Interviewer: We have an antibody Fv and its target, a Doc-like protein.

Target: MITLEYICKINKKMIERYGGAGIGIRNKNLAISIIDGINQEVFGRVMYPTVEEKISHIVVGIIQGHIFIDANKRTGLATLLILCDKYNIDVNYDKENLAIEIALNKINESDLSNMLKKWNKK

Starting design: VH: QVQLVQSGAEVKKPGASVKVSCKASGYSFKTAFLNWVRQAPGQGLEWMGWILPGNGIANYAQKVQGRVTMTADTSTSTAYMDLRSLRSDDTAVYYCARDQRVDGGFLMDVWGQGTTVTVSS VL: DIVMTQTPLSLSVTPGQPASISCKSSQSLLNIFGNNDLYWYLQKPGQPPQLLIYKASERFSGVPDRFSGSGSGTDFTLKISRVEAEDVGIYYCMQDLQIPDTFGQGTKVEIK

A model of the two together, with the target as the first chain:
Amino acid sequence: MITLEYICKINKKMIERYGGAGIGIRNKNLAISIIDGINQEVFGRVMYPTVEEKISHIVVGIIQGHIFIDANKRTGLATLLILCDKYNIDVNYDKENLAIEIALNKINESDLSNMLKKWNKK
Amino acid sequence: QVQLVQSGAEVKKPGASVKVSCKASGYSFKTAFLNWVRQAPGQGLEWMGWILPGNGIANYAQKVQGRVTMTADTSTSTAYMDLRSLRSDDTAVYYCARDQRVDGGFLMDVWGQGTTVTVSS
Amino acid sequence: DIVMTQTPLSLSVTPGQPASISCKSSQSLLNIFGNNDLYWYLQKPGQPPQLLIYKASERFSGVPDRFSGSGSGTDFTLKISRVEAEDVGIYYCMQDLQIPDTFGQGTKVEIK
Repeated sequence: MITLEYICKINKKMIERYGGAGIGIRNKNLAISIIDGINQEVFGRVMYPTVEEKISHIVVGIIQGHIFIDANKRTGLATLLILCDKYNIDVNYDKENLAIEIALNKINESDLSNMLKKWNKK
Repeated sequence: QVQLVQSGAEVKKPGASVKVSCKASGYSFKTAFLNWVRQAPGQGLEWMGWILPGNGIANYAQKVQGRVTMTADTSTSTAYMDLRSLRSDDTAVYYCARDQRVDGGFLMDVWGQGTTVTVSS
Repeated sequence: DIVMTQTPLSLSVTPGQPASISCKSSQSLLNIFGNNDLYWYLQKPGQPPQLLIYKASERFSGVPDRFSGSGSGTDFTLKISRVEAEDVGIYYCMQDLQIPDTFGQGTKVEIK
């Protein structure tokens, strides 16, 4: 789906474009846990079985987990848009407000997953 | 077959503008960062900036900041680099290069053939 | 800016003999994953650059195994075990660990 190293490159580019306190990961163990977690099984059950659930876990994890020193909202939004385009999901929402509402937990991981499923016209 | 095909050579006078195109095929144009890199005659490579075509966000090297605009038309899978207020030291070959491999790496793995821009009085 | 310094700037090699190119960075290129953000490109005459090596030592798809990269931190080496006529051109190292991305000045490889 996506590597953590690629997400770190997205973060670097967001800092290049918009500025910030610093490039890169604040919490490496949390960041690795989020990315590796998309394939997690608990008691033989896949925790994130759909593309939408995997995308939501990554994006909410970036934004709410504060895995980067800076630009977490921008990095999360860019990651969301890249993944949605890759999987033919048409984001039908004000993109700036979406990242803000995720950051405020007005849209949680389950909410975003359900929104992505509605926008995926497969 | 991933491919980047650039527009033809340009001869310009100082103070003019040039717009170089880069047409992409064989991959998802929206999902890859696209870099612009130039090479003056007999010189090394100089990074100029990048664009993410899917959202139109671009960033520019400080040396060309204020003179360059990078855009993308996702309906034609074509990126553009517009360099204004040309100087003689803008004479170079201009390359576009894909920065892709979301699941396998991230590197300038595919380059356009280059566009020669000559700025002469 | 991270300065990338290549040596030698020019290299003349007898066909079938080895070649070695050094790249030194002004700062460590080791990222938090333990990988070096160091790349090697070859620009053949009249062609755009092509990627040879990424992560200091990983050959890109389709690159012959006579090319090898090594090193860590600030000191890196590209080796060609047996130089062929098609290997002529200018070799560049590049880093993308820090803003901005920067290239070495290039090493021209010629056949004697």

How does the antibody sit?

Designer: Every structure and outcome here is a model's prediction, with no binding measurements behind it. Numbering runs sequentially along each chain. Heavy-chain Phe106 lies against the target helix carrying Glu5, Tyr6 and Lys9, while aspartates from both chains pair with target Lys9, Lys12 and Lys13. Heavy-chain Ser28 and Thr31 reach a second helix around target Asp85.

Interviewer: Is the heavy-chain Asn55 to Tyr variant an improvement over this starting template?

Designer: Yes, a large predicted improvement. The asparagine, in CDR-H2, only grazes target Leu81. Tyrosine covers target Leu77, Ala78 and Leu81 and hydrogen-bonds to Glu96. Burying that hydrophobic patch probably explains the gain, and this variant becomes the template.

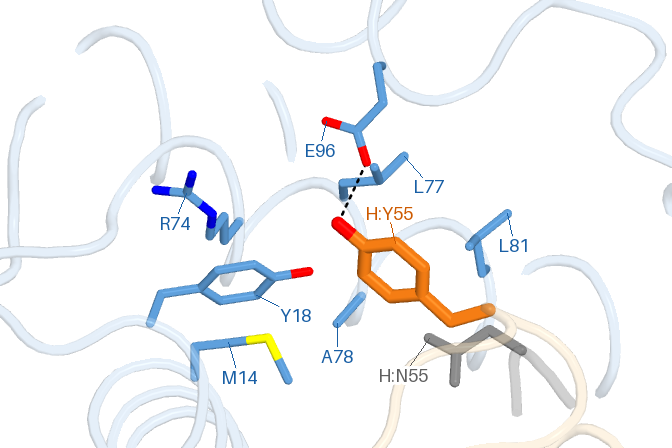
Heavy-chain Asn55 to Tyr, with the old side chain gray, the new one orange and target residues, including Leu77, Ala78, Leu81 and Glu96, blue. Dashes in these pictures mark polar contacts in a single prediction; the text follows the consensus of the predictions, so the two can differ.

Interviewer: Describe the change in predicted affinity from heavy-chain Tyr55 to Arg with light-chain Phe33 to His.

Designer: Predicted affinity falls sharply. The antibody adopts a different pose, with the arginine pairing with target Asp111 and the histidine near target Asn88. The tyrosine's leucine patch is abandoned, as is the phenylalanine's site on target Leu4, Glu5 and Cys8. Both replacements are more polar, and either could be responsible.

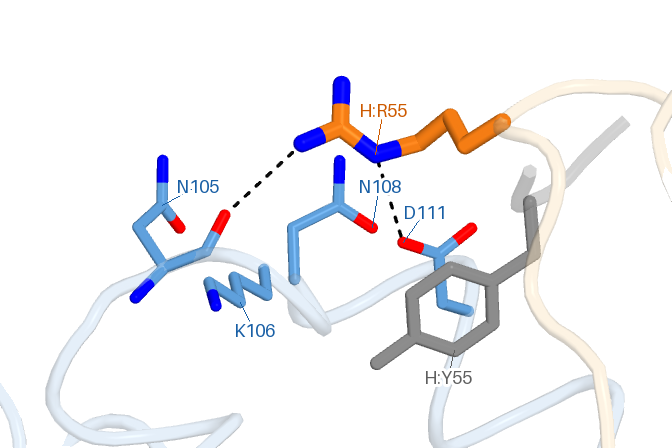
Heavy-chain Tyr55 to Arg near target Asn105, Asn108 and Asp111, with the old binder laid onto the new pose.

Interviewer: Tell me whether heavy-chain Tyr55 to Leu with heavy-chain Asp103 to Ala affects binding.

Designer: It seems to: predicted binding weakens. Leucine keeps target Ala78 and Leu81 but loses Leu77 and the Glu96 hydrogen bond. Alanine gives up the aspartate's faint contact with target Thr3. This step cannot separate the two effects.

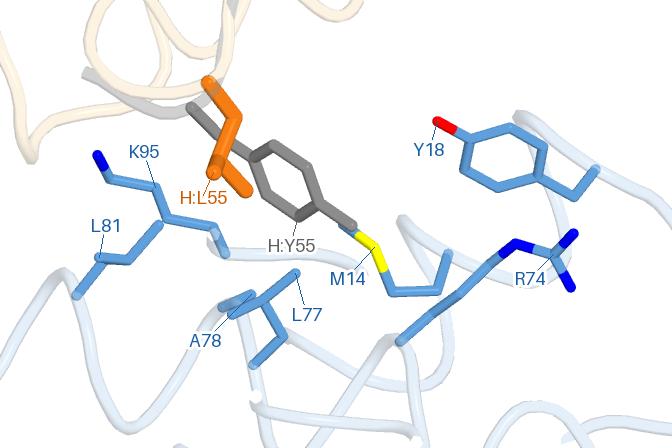
Heavy-chain Tyr55 to Leu beside target Leu77, Ala78 and Leu81.

Interviewer: True or false: heavy-chain Phe33 to Arg with light-chain Asp96 to Asn changes binding very little.

Designer: False; predicted binding deteriorates greatly, and the antibody cannot be placed reliably. In the template, the phenylalanine rests on target Lys13 and Met14, and the aspartate pairs with target Lys9. Adding a positive charge and removing a negative one plausibly suits this lysine-rich helix poorly.

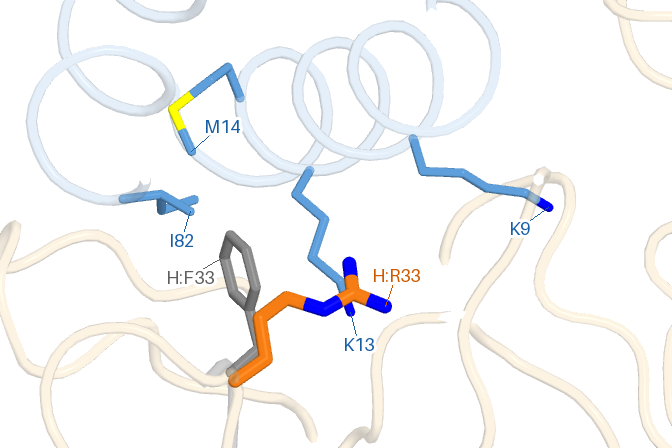
Heavy-chain Phe33 to Arg near target Lys9, Lys13 and Met14, with the variant laid onto the template's pose.

Interviewer: Classify the effect of heavy-chain Asp103 to Pro on affinity: enhancing, neutral or detrimental?

Designer: Detrimental, in the prediction. The aspartate only brushes target Thr3 and proline makes no lasting contact, so the contacts explain little. Proline may restrict the shape of CDR-H3, or, since the alanine variant also fares worse, the aspartate itself may matter.

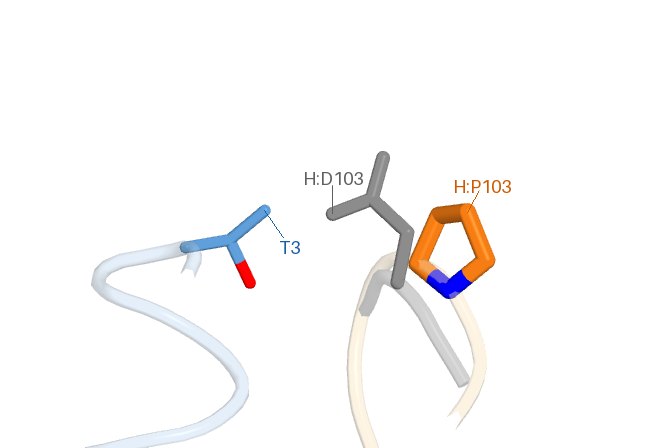
Heavy-chain Asp103 to Pro near target Thr3.

Interviewer: Is the binder improved by heavy-chain Tyr55 to Arg with heavy-chain Phe106 to Leu?

Designer: It appears not; modelled binding worsens. Arginine retains only Leu81 of the target's hydrophobic patch. The template's phenylalanine spans target Tyr6, Lys9, Ile10 and Lys13, whereas the smaller leucine reaches just the first two. Thinner packing at either site could account for it.

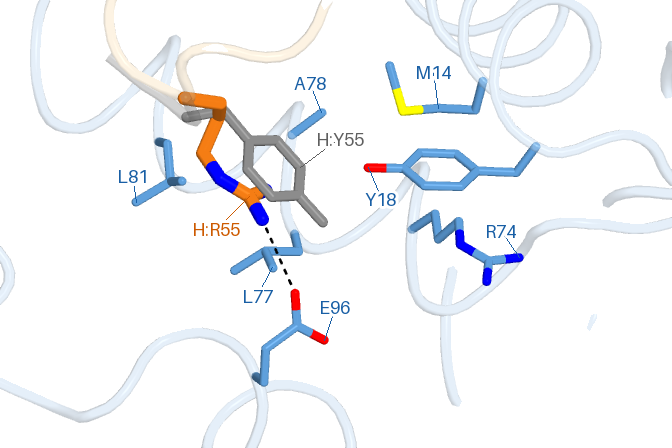
Heavy-chain Tyr55 to Arg beside target Leu77, Leu81 and Glu96.

Interviewer: Is the variant with heavy-chain Gly104 to Asp and Gly105 to Arg an improvement over the template?

Designer: Yes, a predicted improvement. The two glycines hardly engage the target. Now the aspartate hydrogen-bonds to target Thr3, and the arginine forms a salt bridge with target Glu5. These gains apparently outweigh having the aspartate near Glu5 and the arginine near target Lys9, both like-charge pairings. The template takes on both mutations.

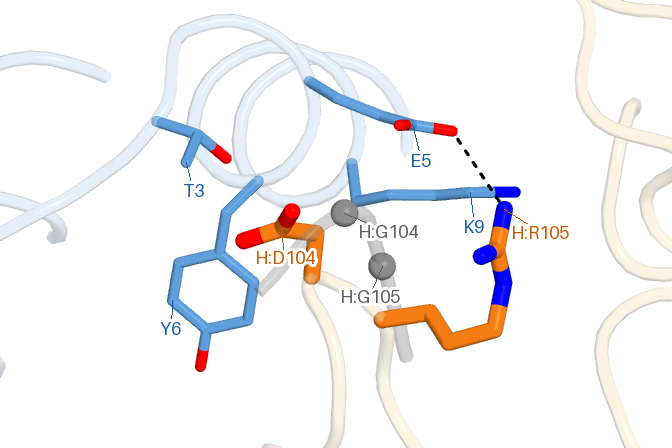
Heavy-chain Gly104 to Asp and Gly105 to Arg with target Thr3, Glu5, Tyr6 and Lys9.

Interviewer: What happens to predicted affinity with heavy-chain Asn59 to Val and light-chain Phe33 to Trp?

Designer: Predicted affinity falls. Valine lies against target Glu16 and Arg17 but cannot replace the asparagine's hydrogen bonds to the target backbone at Lys13 and Ile15. The bulkier tryptophan keeps target Cys8 and trades Leu4 and Glu5 for Ile25. The pose shifts, and heavy-chain Arg105 loses its salt bridge.

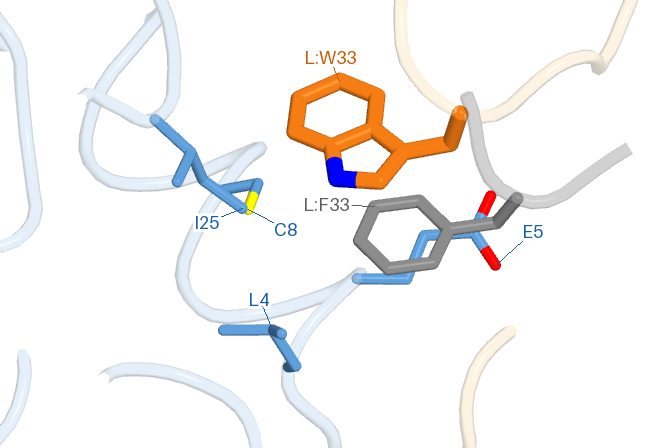
Light-chain Phe33 to Trp among target Leu4, Glu5, Cys8 and Ile25.

Interviewer: Tell me whether heavy-chain Ala32 to His with heavy-chain Tyr55 to Leu affects binding.

Designer: It seems to: predicted binding improves, and both mutations enter the template. The tyrosine by now lies against target Arg74, Leu77 and Leu81; leucine nestles among Leu77, Ala78, Leu81 and Lys95. Histidine just reaches target Asp85, where alanine has no stable contact, and heavy-chain Arg101 gains a salt bridge to that residue. The same leucine fares worse alongside heavy-chain Ala103 in an earlier template, so context seems to matter, and neither mutation earns the credit alone.

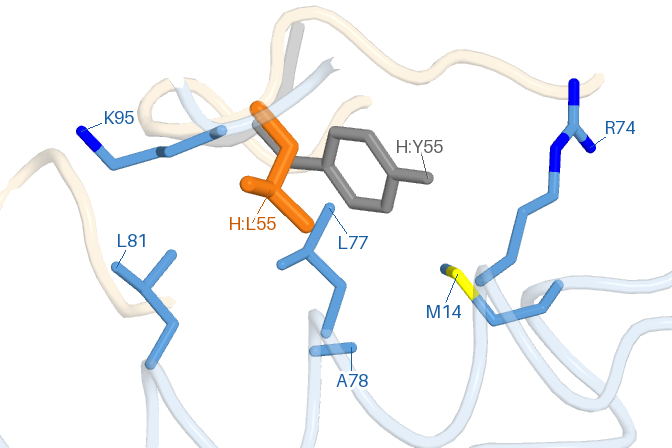
Heavy-chain Tyr55 to Leu among target Leu77, Ala78, Leu81 and Lys95.

Interviewer: True or false: light-chain Asn31 to Tyr with light-chain Ile99 to Tyr changes binding very little.

Designer: True, as predicted by the model. Position 31 exchanges a hydrogen bond to target Glu5 for packing against Glu5 and Lys9. Position 99 goes from glancing contacts to resting on target Arg17. The exchanges may simply balance, and the template stays.

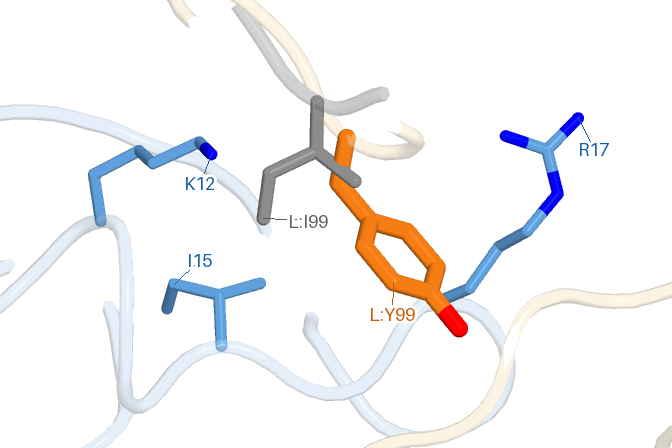
Light-chain Ile99 to Tyr near target Lys12, Ile15 and Arg17.

Interviewer: How would you classify light-chain Asn35 to Lys with light-chain Gln98 to Asp: enhancing, neutral or detrimental?

Designer: Neutral for predicted affinity. Lysine replaces a hydrogen bond to target Glu5 with a salt bridge, but light-chain Asn31 loses its own bond to that glutamate, perhaps cancelling the benefit. Position 98 remains at the fringe near target Lys12. Neither mutation is kept.

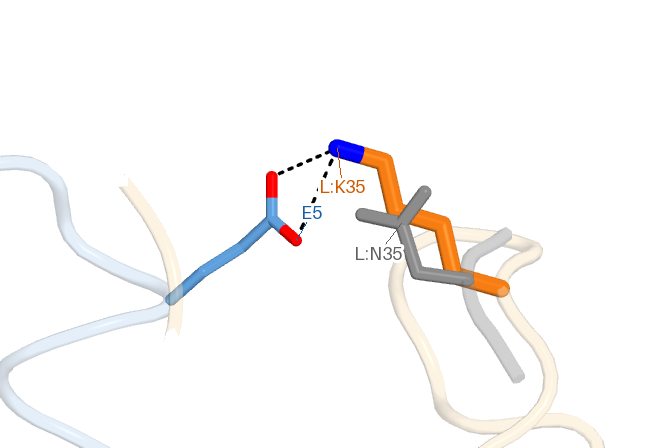
Light-chain Asn35 to Lys beside target Glu5.

Interviewer: Is the binder improved by heavy-chain Ser28 to Thr with heavy-chain Phe106 to Ile?

Designer: It appears not; computed binding is far worse. Threonine touches target Asp85 without the serine's hydrogen bond. Isoleucine holds none of the phenylalanine's contacts along the target helix from Tyr6 to Lys13. A short, branched side chain probably substitutes poorly for the flat ring, though the threonine may contribute.

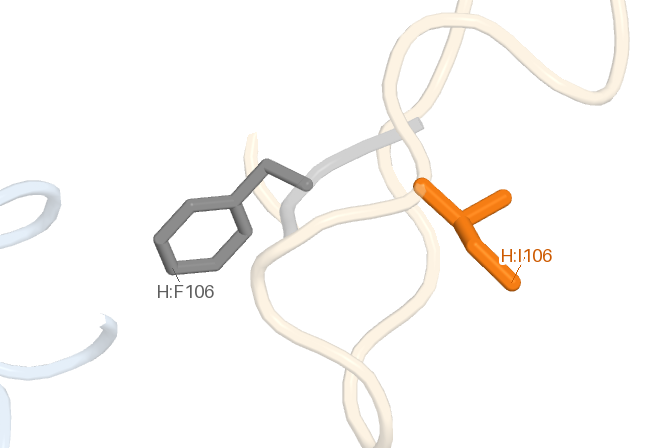
Heavy-chain Phe106 to Ile, with the old binder laid onto the new pose and no target residue close enough to draw.

Interviewer: Is heavy-chain Phe106 to Trp with light-chain Asp37 to Trp an improvement over the template?

Designer: No, the prediction is a step backward. The heavy-chain tryptophan keeps target Tyr6 and Lys9 but misses Ile10 and Lys13, despite its size. The light-chain tryptophan hydrogen-bonds to target Glu5, removing a like-charge pairing, but sacrifices the aspartate's salt bridge with Lys9. Heavy-chain Arg105 also loses its bridge to Glu5. Two large rings may crowd this region.

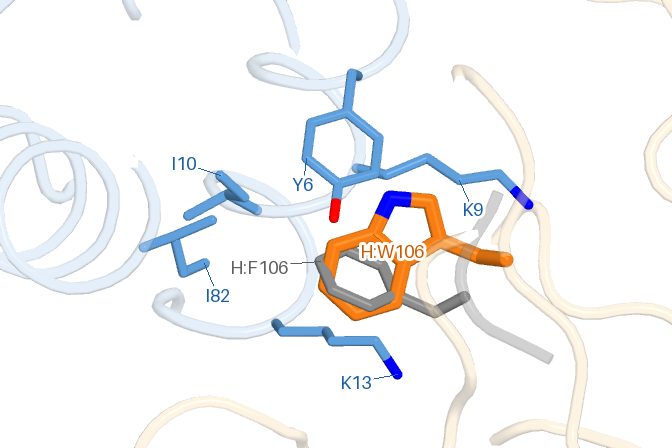
Heavy-chain Phe106 to Trp with target Tyr6, Lys9, Ile10 and Lys13.

Interviewer: Describe the effect on affinity of heavy-chain Thr31 to Lys with heavy-chain Phe106 to Gln.

Designer: Predicted affinity falls steeply. No dependable pose emerges, so only the old contacts offer clues. The threonine sits against target Leu81 and hydrogen-bonds to Asp85, a fit that a long lysine may not reproduce. Glutamine puts a polar amide where the ring covers target Tyr6 and Ile10.

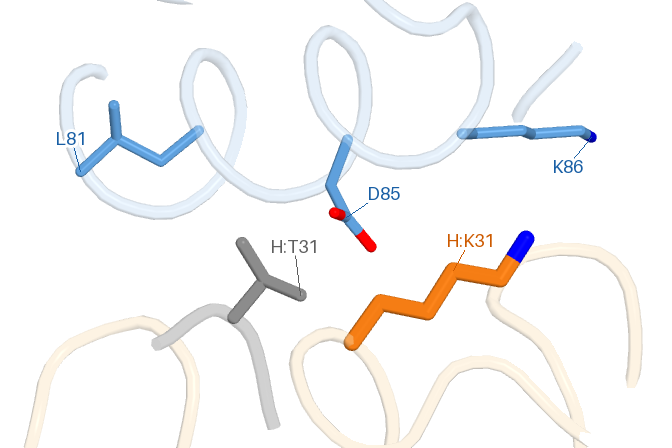
Heavy-chain Thr31 to Lys near target Leu81, Asp85 and Lys86.

Interviewer: Does heavy-chain Ile57 to Tyr affect how the antibody binds?

Designer: It doesn't appear to in the prediction. Both side chains lean on target Met14 and Arg74, suggesting there is room for a ring but little for it to gain. The template keeps isoleucine.

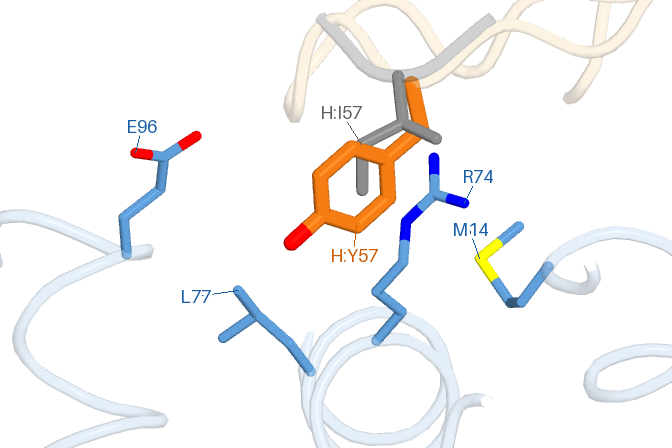
Heavy-chain Ile57 to Tyr beside target Met14 and Arg74.

Interviewer: True or false: heavy-chain Asp104 to Trp changes binding very little.

Designer: True; predicted binding holds steady. Tryptophan still touches target Thr3 and Tyr6 and spreads onto Met1, Ile2, Ile82, Leu83 and Lys86, exchanging the Thr3 hydrogen bond for one to the Met1 backbone. The contacts don't explain why this broader footprint brings no gain. Aspartate stays.

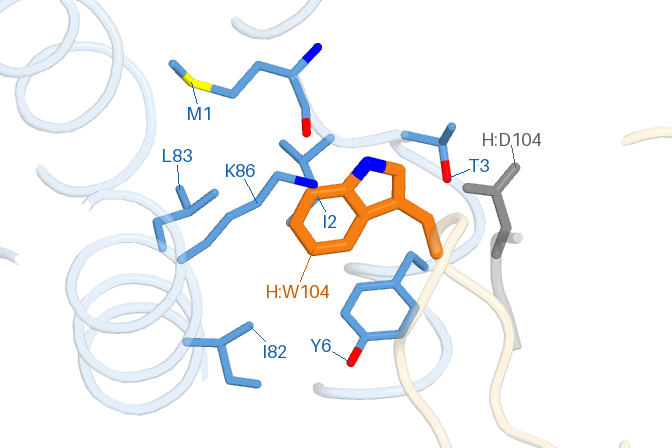
Heavy-chain Asp104 to Trp with target Met1, Thr3, Tyr6, Ile82 and Lys86.

Interviewer: Classify heavy-chain Leu55 to Phe: enhancing, neutral or detrimental?

Designer: Detrimental to predicted affinity. Phenylalanine meets the same target residues, Leu77, Ala78, Leu81 and Lys95, so the contacts give no clear reason. In this template, leucine's shape may fit better, although tyrosine's earlier gain over asparagine suggests the patch can accept a ring.

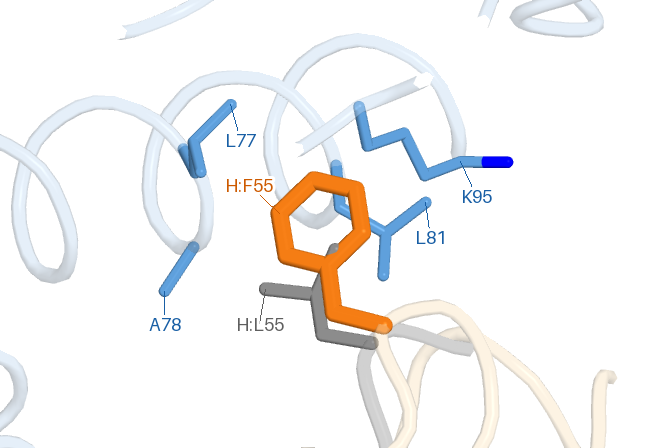
Heavy-chain Leu55 to Phe among target Leu77, Ala78, Leu81 and Lys95.

Interviewer: Which design comes out best overall?

Designer: The template carrying heavy-chain Ala32 to His, Asn55 to Leu, Gly104 to Asp and Gly105 to Arg, with the light chain unchanged. It is predicted to bind far better than the start, and its interface is modelled with confidence.

Final design: VH: QVQLVQSGAEVKKPGASVKVSCKASGYSFKTHFLNWVRQAPGQGLEWMGWILPGLGIANYAQKVQGRVTMTADTSTSTAYMDLRSLRSDDTAVYYCARDQRVDDRFLMDVWGQGTTVTVSS VL: DIVMTQTPLSLSVTPGQPASISCKSSQSLLNIFGNNDLYWYLQKPGQPPQLLIYKASERFSGVPDRFSGSGSGTDFTLKISRVEAEDVGIYYCMQDLQIPDTFGQGTKVEIK

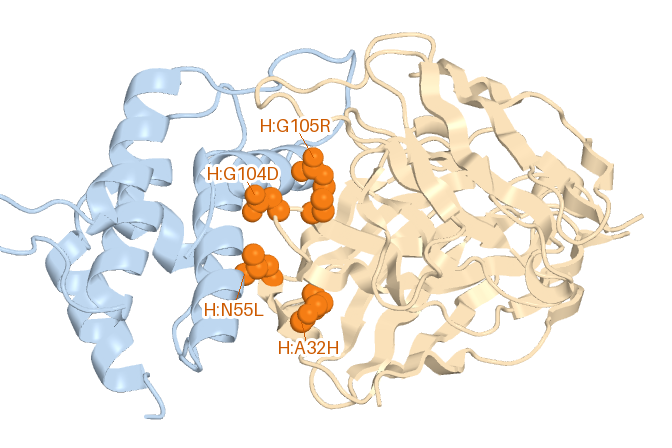
The whole final complex, with the target pale blue, the binder pale orange and side chains that differ from the start as orange spheres.

Interviewer: What does this target want from a binder?

Designer: The predictions favor hydrophobic cover on two helices. Heavy-chain position 55 should fill the patch around target Leu77 and Leu81, where tyrosine beats asparagine and leucine beats phenylalanine. On the other helix they favor phenylalanine at heavy-chain 106 and at position 33 of both chains. Every variant replacing one of these fares worse, though always with a second mutation present.

Around that core they favor complementary polar groups: light-chain Asp37, Asp96 and Asp101 and heavy-chain Asp99 facing the target's lysines, the heavy-chain Asp104 and Arg105 pair by target Thr3 and Glu5, and small hydrogen-bonding side chains at heavy-chain 28 and 31 beside target Asp85. Heavy-chain 57 and 104 tolerate larger rings without benefit.

They argue against proline at heavy-chain 103 and, from paired mutations only, against arginine at heavy-chain 33 or 55 and against giving up salt bridges to target Lys9.